Nanobody variants against a Thermoprotei CRM domain-containing protein

The target was a CRM domain-containing protein from Thermoprotei.

Target sequence: MSKKLKELKKYCQQRKPDVRIGKAGISEGILKEIDRRLEEQGIVKVKILKAAFNVEKKDRFQIAKEVAEKLGAVLVEVRGKTFTVYREKRARRKNLKPVRE

Starting nanobody (numbered sequentially, not by an antibody scheme): EVQLVESGGGVVQPGGSLRLSCAASGFAVSENTMYWYRQAAGIERELIASIGSLGYIYYVDSVKGRFTISRDNSENTMYLQMNSLRAEDTGLYYCTAQLLVPSTGDGRIYANYWGQGTLVTVSS

The predicted pose of the binder on its target:
Amino acid sequence: MSKKLKELKKYCQQRKPDVRIGKAGISEGILKEIDRRLEEQGIVKVKILKAAFNVEKKDRFQIAKEVAEKLGAVLVEVRGKTFTVYREKRARRKNLKPVRE
Amino acid sequence: EVQLVESGGGVVQPGGSLRLSCAASGFAVSENTMYWYRQAAGIERELIASIGSLGYIYYVDSVKGRFTISRDNSENTMYLQMNSLRAEDTGLYYCTAQLLVPSTGDGRIYANYWGQGTLVTVSS
């Protein structure tokens, strides 16, 4: 586990969830939102609401695993009704246009 | 002990193909999420593909339609078939696995293991 991942995990554990999974369950919409946040910040803390458990008929570990696998994310931790996923950002795009001086 | 050994890297012309292998020991590839990452010179490593125990497969857009991840559970080996290779695919390719860390708590914590990497060079 990289030093960067350990530092991000510690930071994420101290904050409120970034995303909530509700009555739509593991929907295309929520997956796109988590994907976007993974690209922006690398690590995402997800809360599983009661309604999501009712719709999915899955426990917290199954939900977390499915979300992580669908997004190619590393599942860092499952704790209570939250889980944390991590994905290395795409480090570089191709050469950017030169900035005019 | 957990080990991941990549092989199959080499030099290939643009448009060519390579198949990478990741032989695993100390855990079952069928029961754990496994990943391919690559790292080109001067940039951070990036995820390119993954295959999970639930069977979901993920690719980044830059490799979709060109790369295929798979596994052979009887050989405990993951593969990456790389077709239509481009110069920007050049880099050090790592396989990784996500494993559950033994814990006494009511949650689950996971750790990732990394192989040493296999070099892929796409050049004229």

All structures and binding changes described here were computed predictions, not experimental observations.

1. Y35F/G52R was predicted to weaken binding greatly. In the starting binder, Tyr35 of CDR1 hydrogen-bonded to the backbone of target Ala73 and lay against Val74, while Gly52 of CDR2 grazed target Glu69. The variant could not be placed reliably on the target, and the effects of losing a hydroxyl and adding a bulky cation could not be separated.

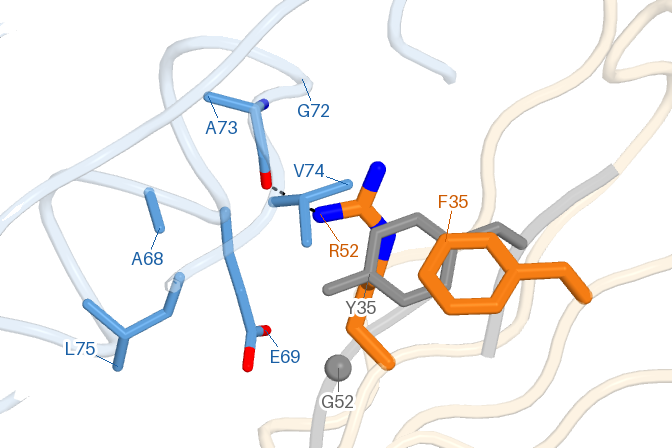
Y35F/G52R near target Glu69, Ala73 and Val74, with old side chains gray, new ones orange and target residues blue. The close-ups each come from a single predicted structure, whose polar contacts are dashed; some don't hold up in repeat predictions, and the text doesn't count them.

2. With G105P/G107T in CDR3, predicted binding was improved, and this design became the parent sequence. Gly105 had made no persistent contact, whereas the Pro105 backbone hydrogen-bonded to target Arg60. Gly107 had only brushed the target, whereas Thr107 rested against target Glu77 and Arg79. Binder Asp106 gained a backbone hydrogen bond with target Gly80, although framework Ile43 lost contact with target Arg92. Replacing two flexible glycines may have steadied the loop.

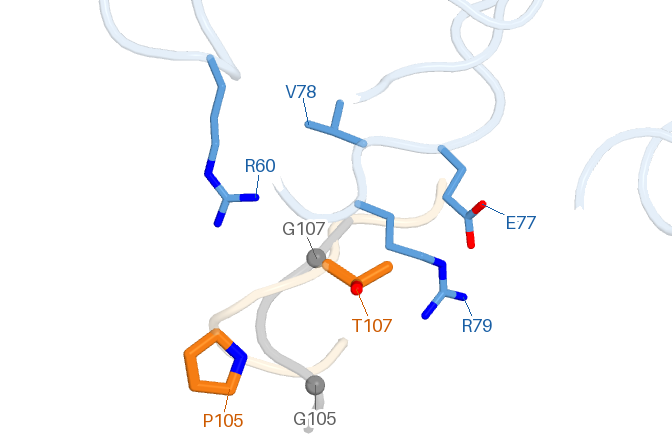
G105P/G107T beside target Arg60, Glu77, Val78 and Arg79.

3. Y56R gave a much poorer predicted binder. Tyr56 in CDR2 had lain across Glu66, Glu69 and Lys70 of a target helix, and no dependable binding arrangement emerged with arginine. Despite the nearby glutamates, a positive charge apparently could not replace the broad aromatic surface.

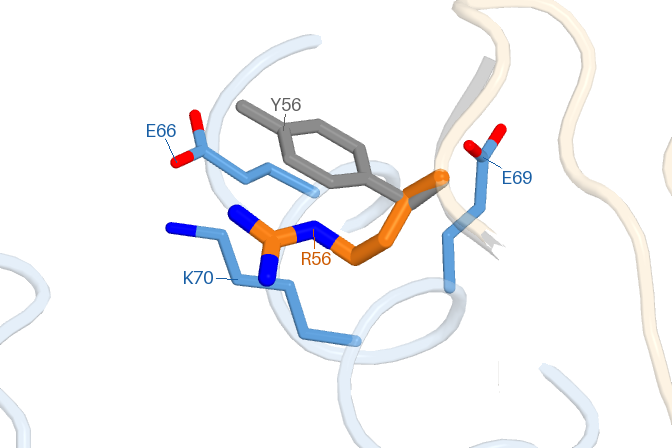
Y56R overlaid on the parent pose, with target Glu66, Glu69 and Lys70.

4. Predicted affinity was far lower for G52S/Y56Q. This design added a small polar side chain near target Glu69 and removed the ring that had covered the helix. Its placement was uncertain, and either change could have been responsible.

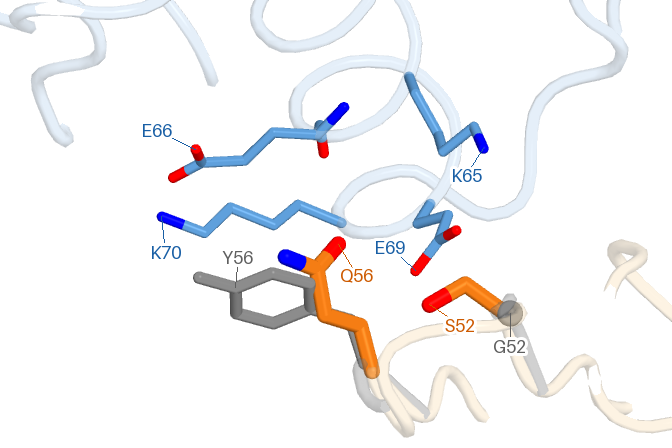
G52S/Y56Q overlaid on the parent pose, with target Glu66, Glu69 and Lys70.

5. S50E/G52D was computed to be strongly unfavorable. In CDR2, Ser50 had lightly touched target Glu69 and Gly72, with binder Gly52 also near that glutamate. Two new carboxylates might have caused repulsion or crowding, but there was no trustworthy complex in which to check.

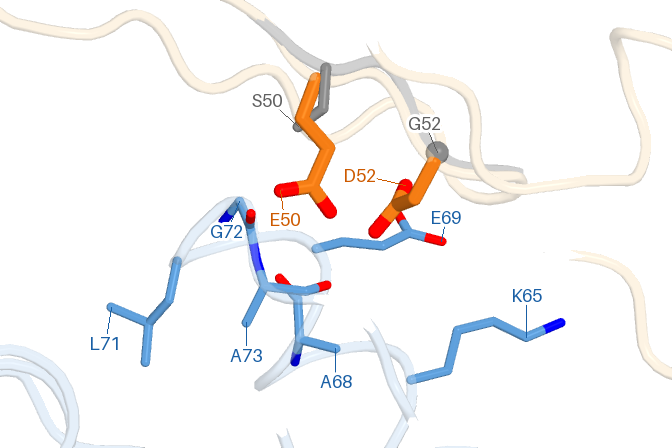
S50E/G52D overlaid on the parent pose, with target Glu69 and Gly72.

6. For G52H/Y58Q, predicted binding was sharply reduced. Tyr58 in CDR2 had covered target Leu71 and Gly72 and hydrogen-bonded to Arg90, while the variant had no well-defined placement. Binder Gly52 was now a recurring suspect, though it had always been changed alongside another residue.

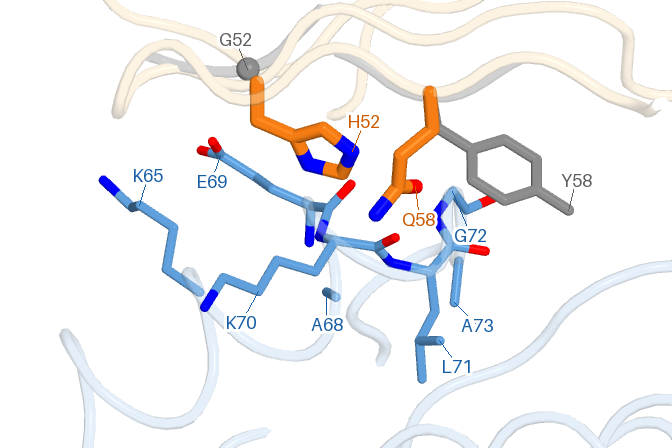
G52H/Y58Q overlaid on the parent pose, with target Glu69, Leu71 and Gly72.

7. N112L was predicted to strengthen binding and was carried forward. Asn112 in CDR3 had only skimmed target Met1, Leu5 and Val74, whereas leucine settled against Val74. A nonpolar side chain probably suited this hydrophobic patch better than an amide, even though framework Leu47 lost its contact with target Gly72.

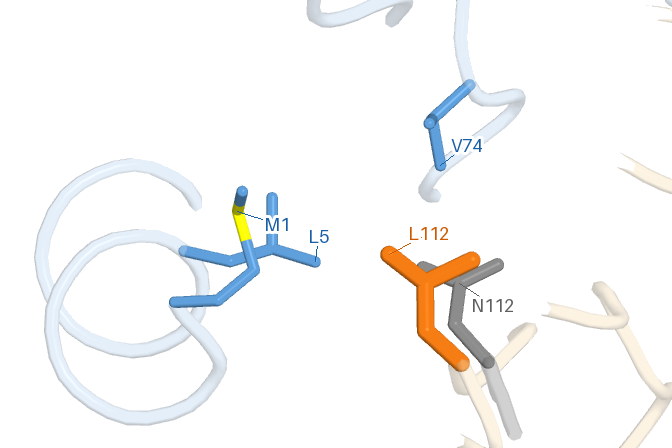
N112L beside target Met1, Leu5 and Val74.

8. Y35F/P102G was computed to be favorable and became the parent sequence. Binder Phe35 gave up the hydrogen bond to target Ala73 but packed against both Ala73 and Val74, and binder Leu47 regained target Gly72. Position 102 in CDR3 made no lasting contact before or after, so any contribution from it was presumably indirect. The tolerance of Phe35 here pointed to G52R as the problem in design 1.

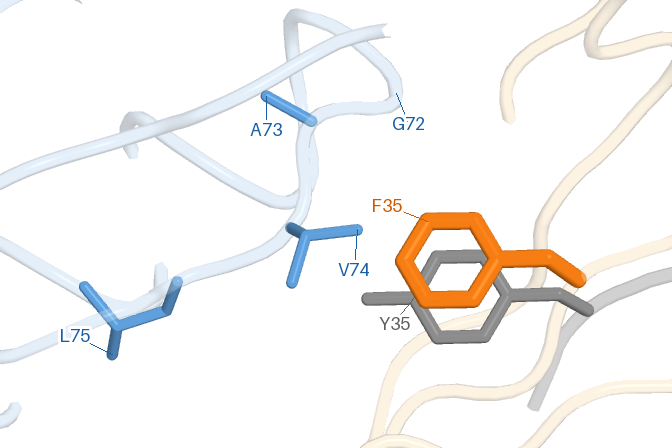
Y35F beside target Gly72, Ala73, Val74 and Leu75.

9. Q98N/R108N left predicted binding essentially unchanged, and the parent sequence was kept. In CDR3, Asn98 preserved glutamine's packing and hydrogen bond to target Leu75 and also touched Val74. Binder Asn108, like arginine, lay against target Phe61 and paired with Val78 backbone to backbone, suggesting that the positive charge was dispensable.

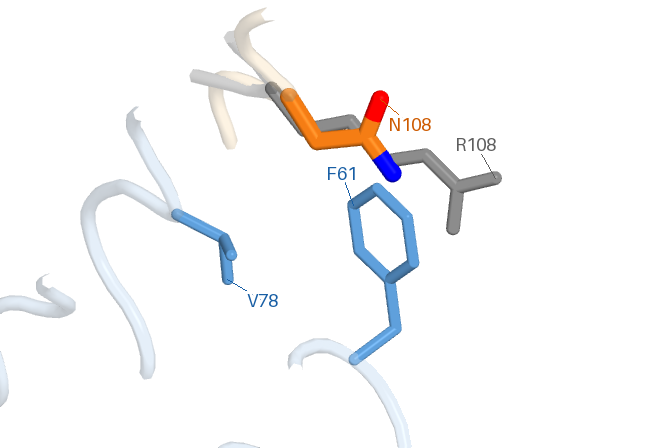
R108N beside target Phe61 and Val78.

10. Q98L was computed to be about neutral and was not retained. Binder Leu98 lost the hydrogen bond to the backbone of target Leu75 but contacted both Val74 and Leu75. Added hydrophobic contact may have offset the missing bond.

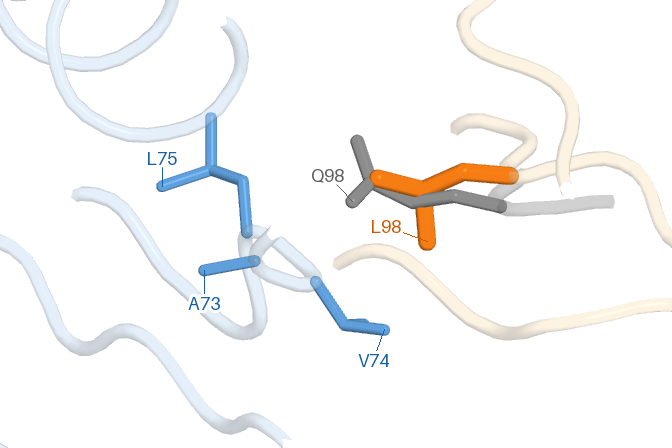
Q98L beside target Ala73, Val74 and Leu75.

11. With F35Y/Q98N, predicted affinity was about the same, so the parent sequence stood. Binder Tyr35 restored the hydrogen bond to target Ala73 while keeping the ring's packing, and Asn98 behaved as in design 9. The hydroxyl seemed to matter little, which raised the possibility that P102G had contributed in design 8, although that change was not tested alone.

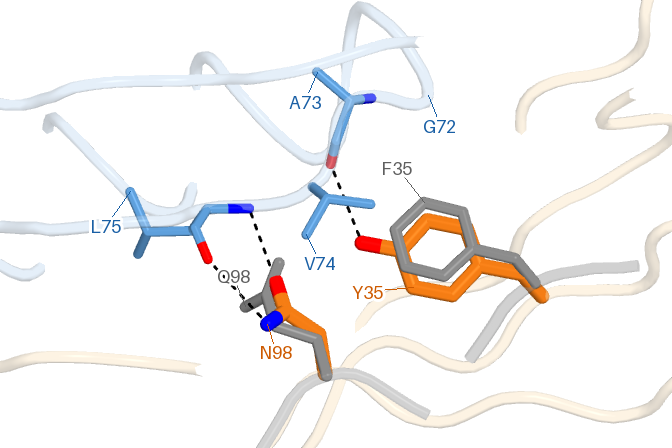
F35Y/Q98N beside target Ala73, Val74 and Leu75.

12. V101Y made no appreciable difference to predicted binding and was set aside. Neither valine nor tyrosine at this CDR3 position engaged the target consistently, so the larger ring apparently had little to add.

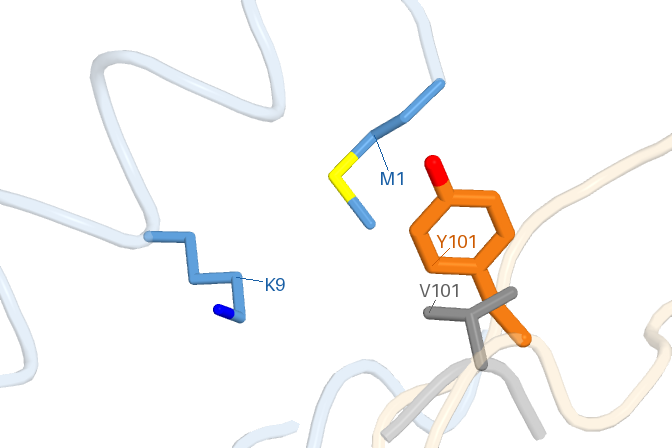
V101Y with target Met1 and Lys9.

13. G52K was predicted to weaken binding severely. Binder Lys52 pressed against target Glu69 and hydrogen-bonded to its backbone, but its neighbors lost contacts: Ser53 its backbone hydrogen bond to target Glu69, and Leu54 its packing against target Glu66. This single change suggested that a side chain at position 52 disturbed the close fit of CDR2 against the helix, even when its charge was complementary.

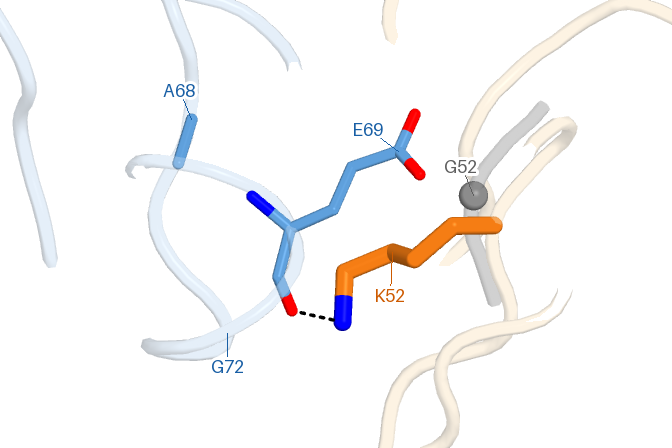
G52K beside target Ala68, Glu69 and Gly72.

14. S53R/D106F was a poorer predicted binder. In CDR2, Arg53 kept the backbone hydrogen bond to target Glu69 but lost the one made by the serine hydroxyl. In CDR3, Phe106 kept the backbone bonds to target Arg60 and Gly80, but exchanged aspartate's side-chain hydrogen bond to Gly80 for packing. Either lost bond could have contributed.

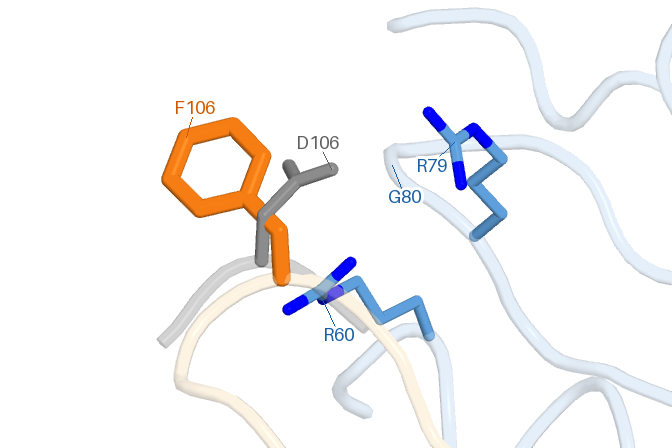
D106F beside target Arg60, Arg79 and Gly80.

15. Predicted binding was greatly reduced by F35I/G52A. Binder Ile35 scarcely reached target Val74, where the ring had covered both Ala73 and Val74, and binder Ala52 now pressed on target Glu69. Framework Leu47 lost target Gly72 and Arg87, although binder Gln98 gained contact with Val74. Loss of the ring and crowding by the new methyl group were both plausible causes.

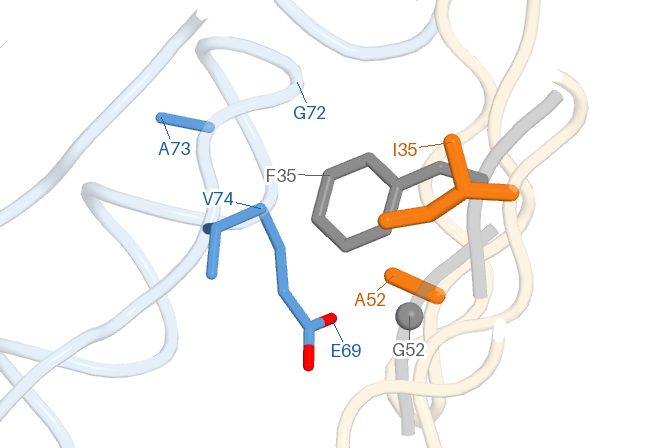
F35I/G52A beside target Glu69, Gly72, Ala73 and Val74.

16. Y110F gave a comparable predicted binder and was not adopted. Both rings at this CDR3 position lay against target Leu75 and Val76, and the backbone pairing with Val76 persisted. The hydroxyl therefore appeared unnecessary.

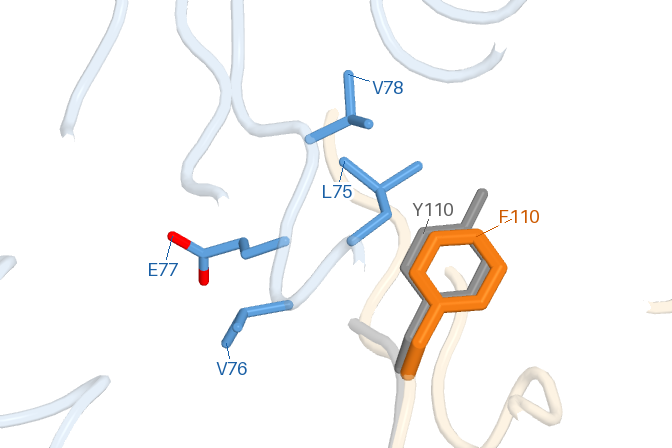
Y110F beside target Leu75, Val76, Glu77 and Val78.

17. R108L/L112F was computed to be highly unfavorable. Binder Leu108 kept the contacts with target Phe61 and Val78, and binder Phe112 still met target Val74, so the contacts did not explain the loss. The earlier tolerance of Asn108 cast some suspicion on the larger residue at 112, but neither change was isolated.

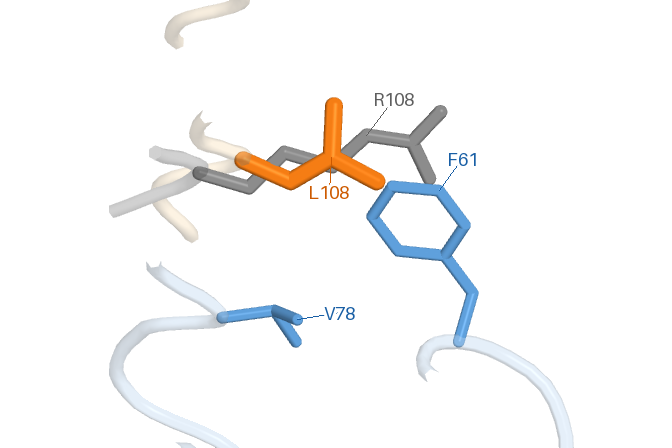
R108L beside target Phe61 and Val78.

18. After I109S, predicted binding was roughly unchanged, and the parent sequence was kept. Ile109 in CDR3 had leaned on target Lys9, whereas serine made only glancing contact with Lys9, Val76 and Glu77. The isoleucine's packing seemed to contribute little.

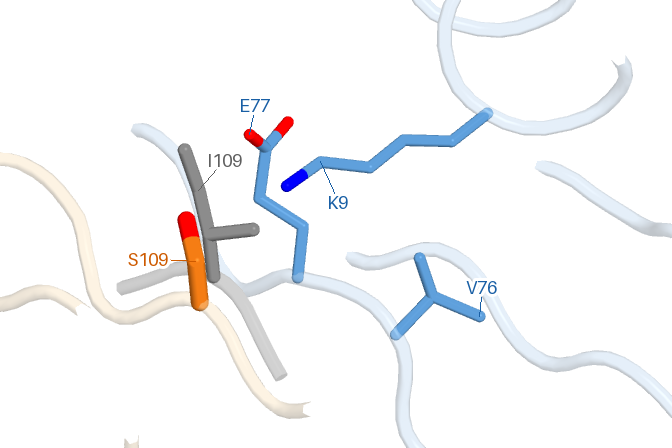
I109S beside target Lys9, Val76 and Glu77.

The best overall was design 8, which carried Y35F/P102G/G105P/G107T/N112L and had a far higher predicted affinity than the start.

Final sequence: EVQLVESGGGVVQPGGSLRLSCAASGFAVSENTMFWYRQAAGIERELIASIGSLGYIYYVDSVKGRFTISRDNSENTMYLQMNSLRAEDTGLYYCTAQLLVGSTPDTRIYALYWGQGTLVTVSS

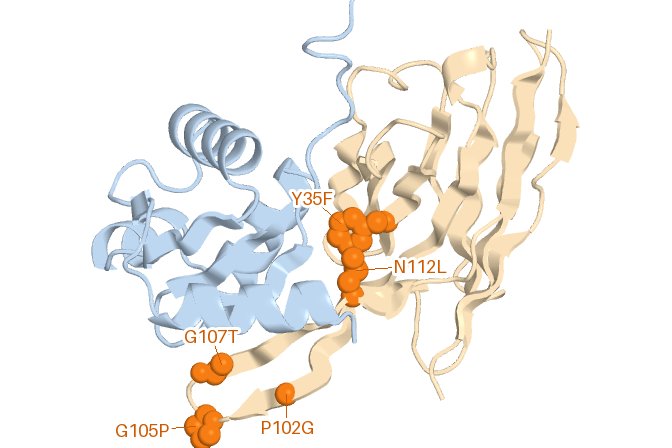
The final complex, with the target pale blue, the binder pale orange and side chains that differ from the start as orange spheres.

The predictions favored a binder that held CDR2 close to the target helix around Glu69 and ran CDR3 along the strand from Val74 to Arg79. At the helix, this meant binder Gly52 and Tyr56, supported in the model by hydrogen bonds from Ser53 and packing from Leu54 and Tyr58. Around target Val74, the preference was for an aromatic ring at binder position 35 and leucine at 112. Along the strand and adjoining loop, binder residues 106, 108 and 110 paired with the target backbone, with Pro105 and Thr107 favored together and either Tyr or Phe accepted at 110. Binder positions 98, 101 and 109 tolerated the alternatives tried.

The predictions argued most consistently against replacing binder Gly52, and also against arginine at 56. S53R/D106F and R108L/L112F were disfavored as pairs, with the share of each change unresolved.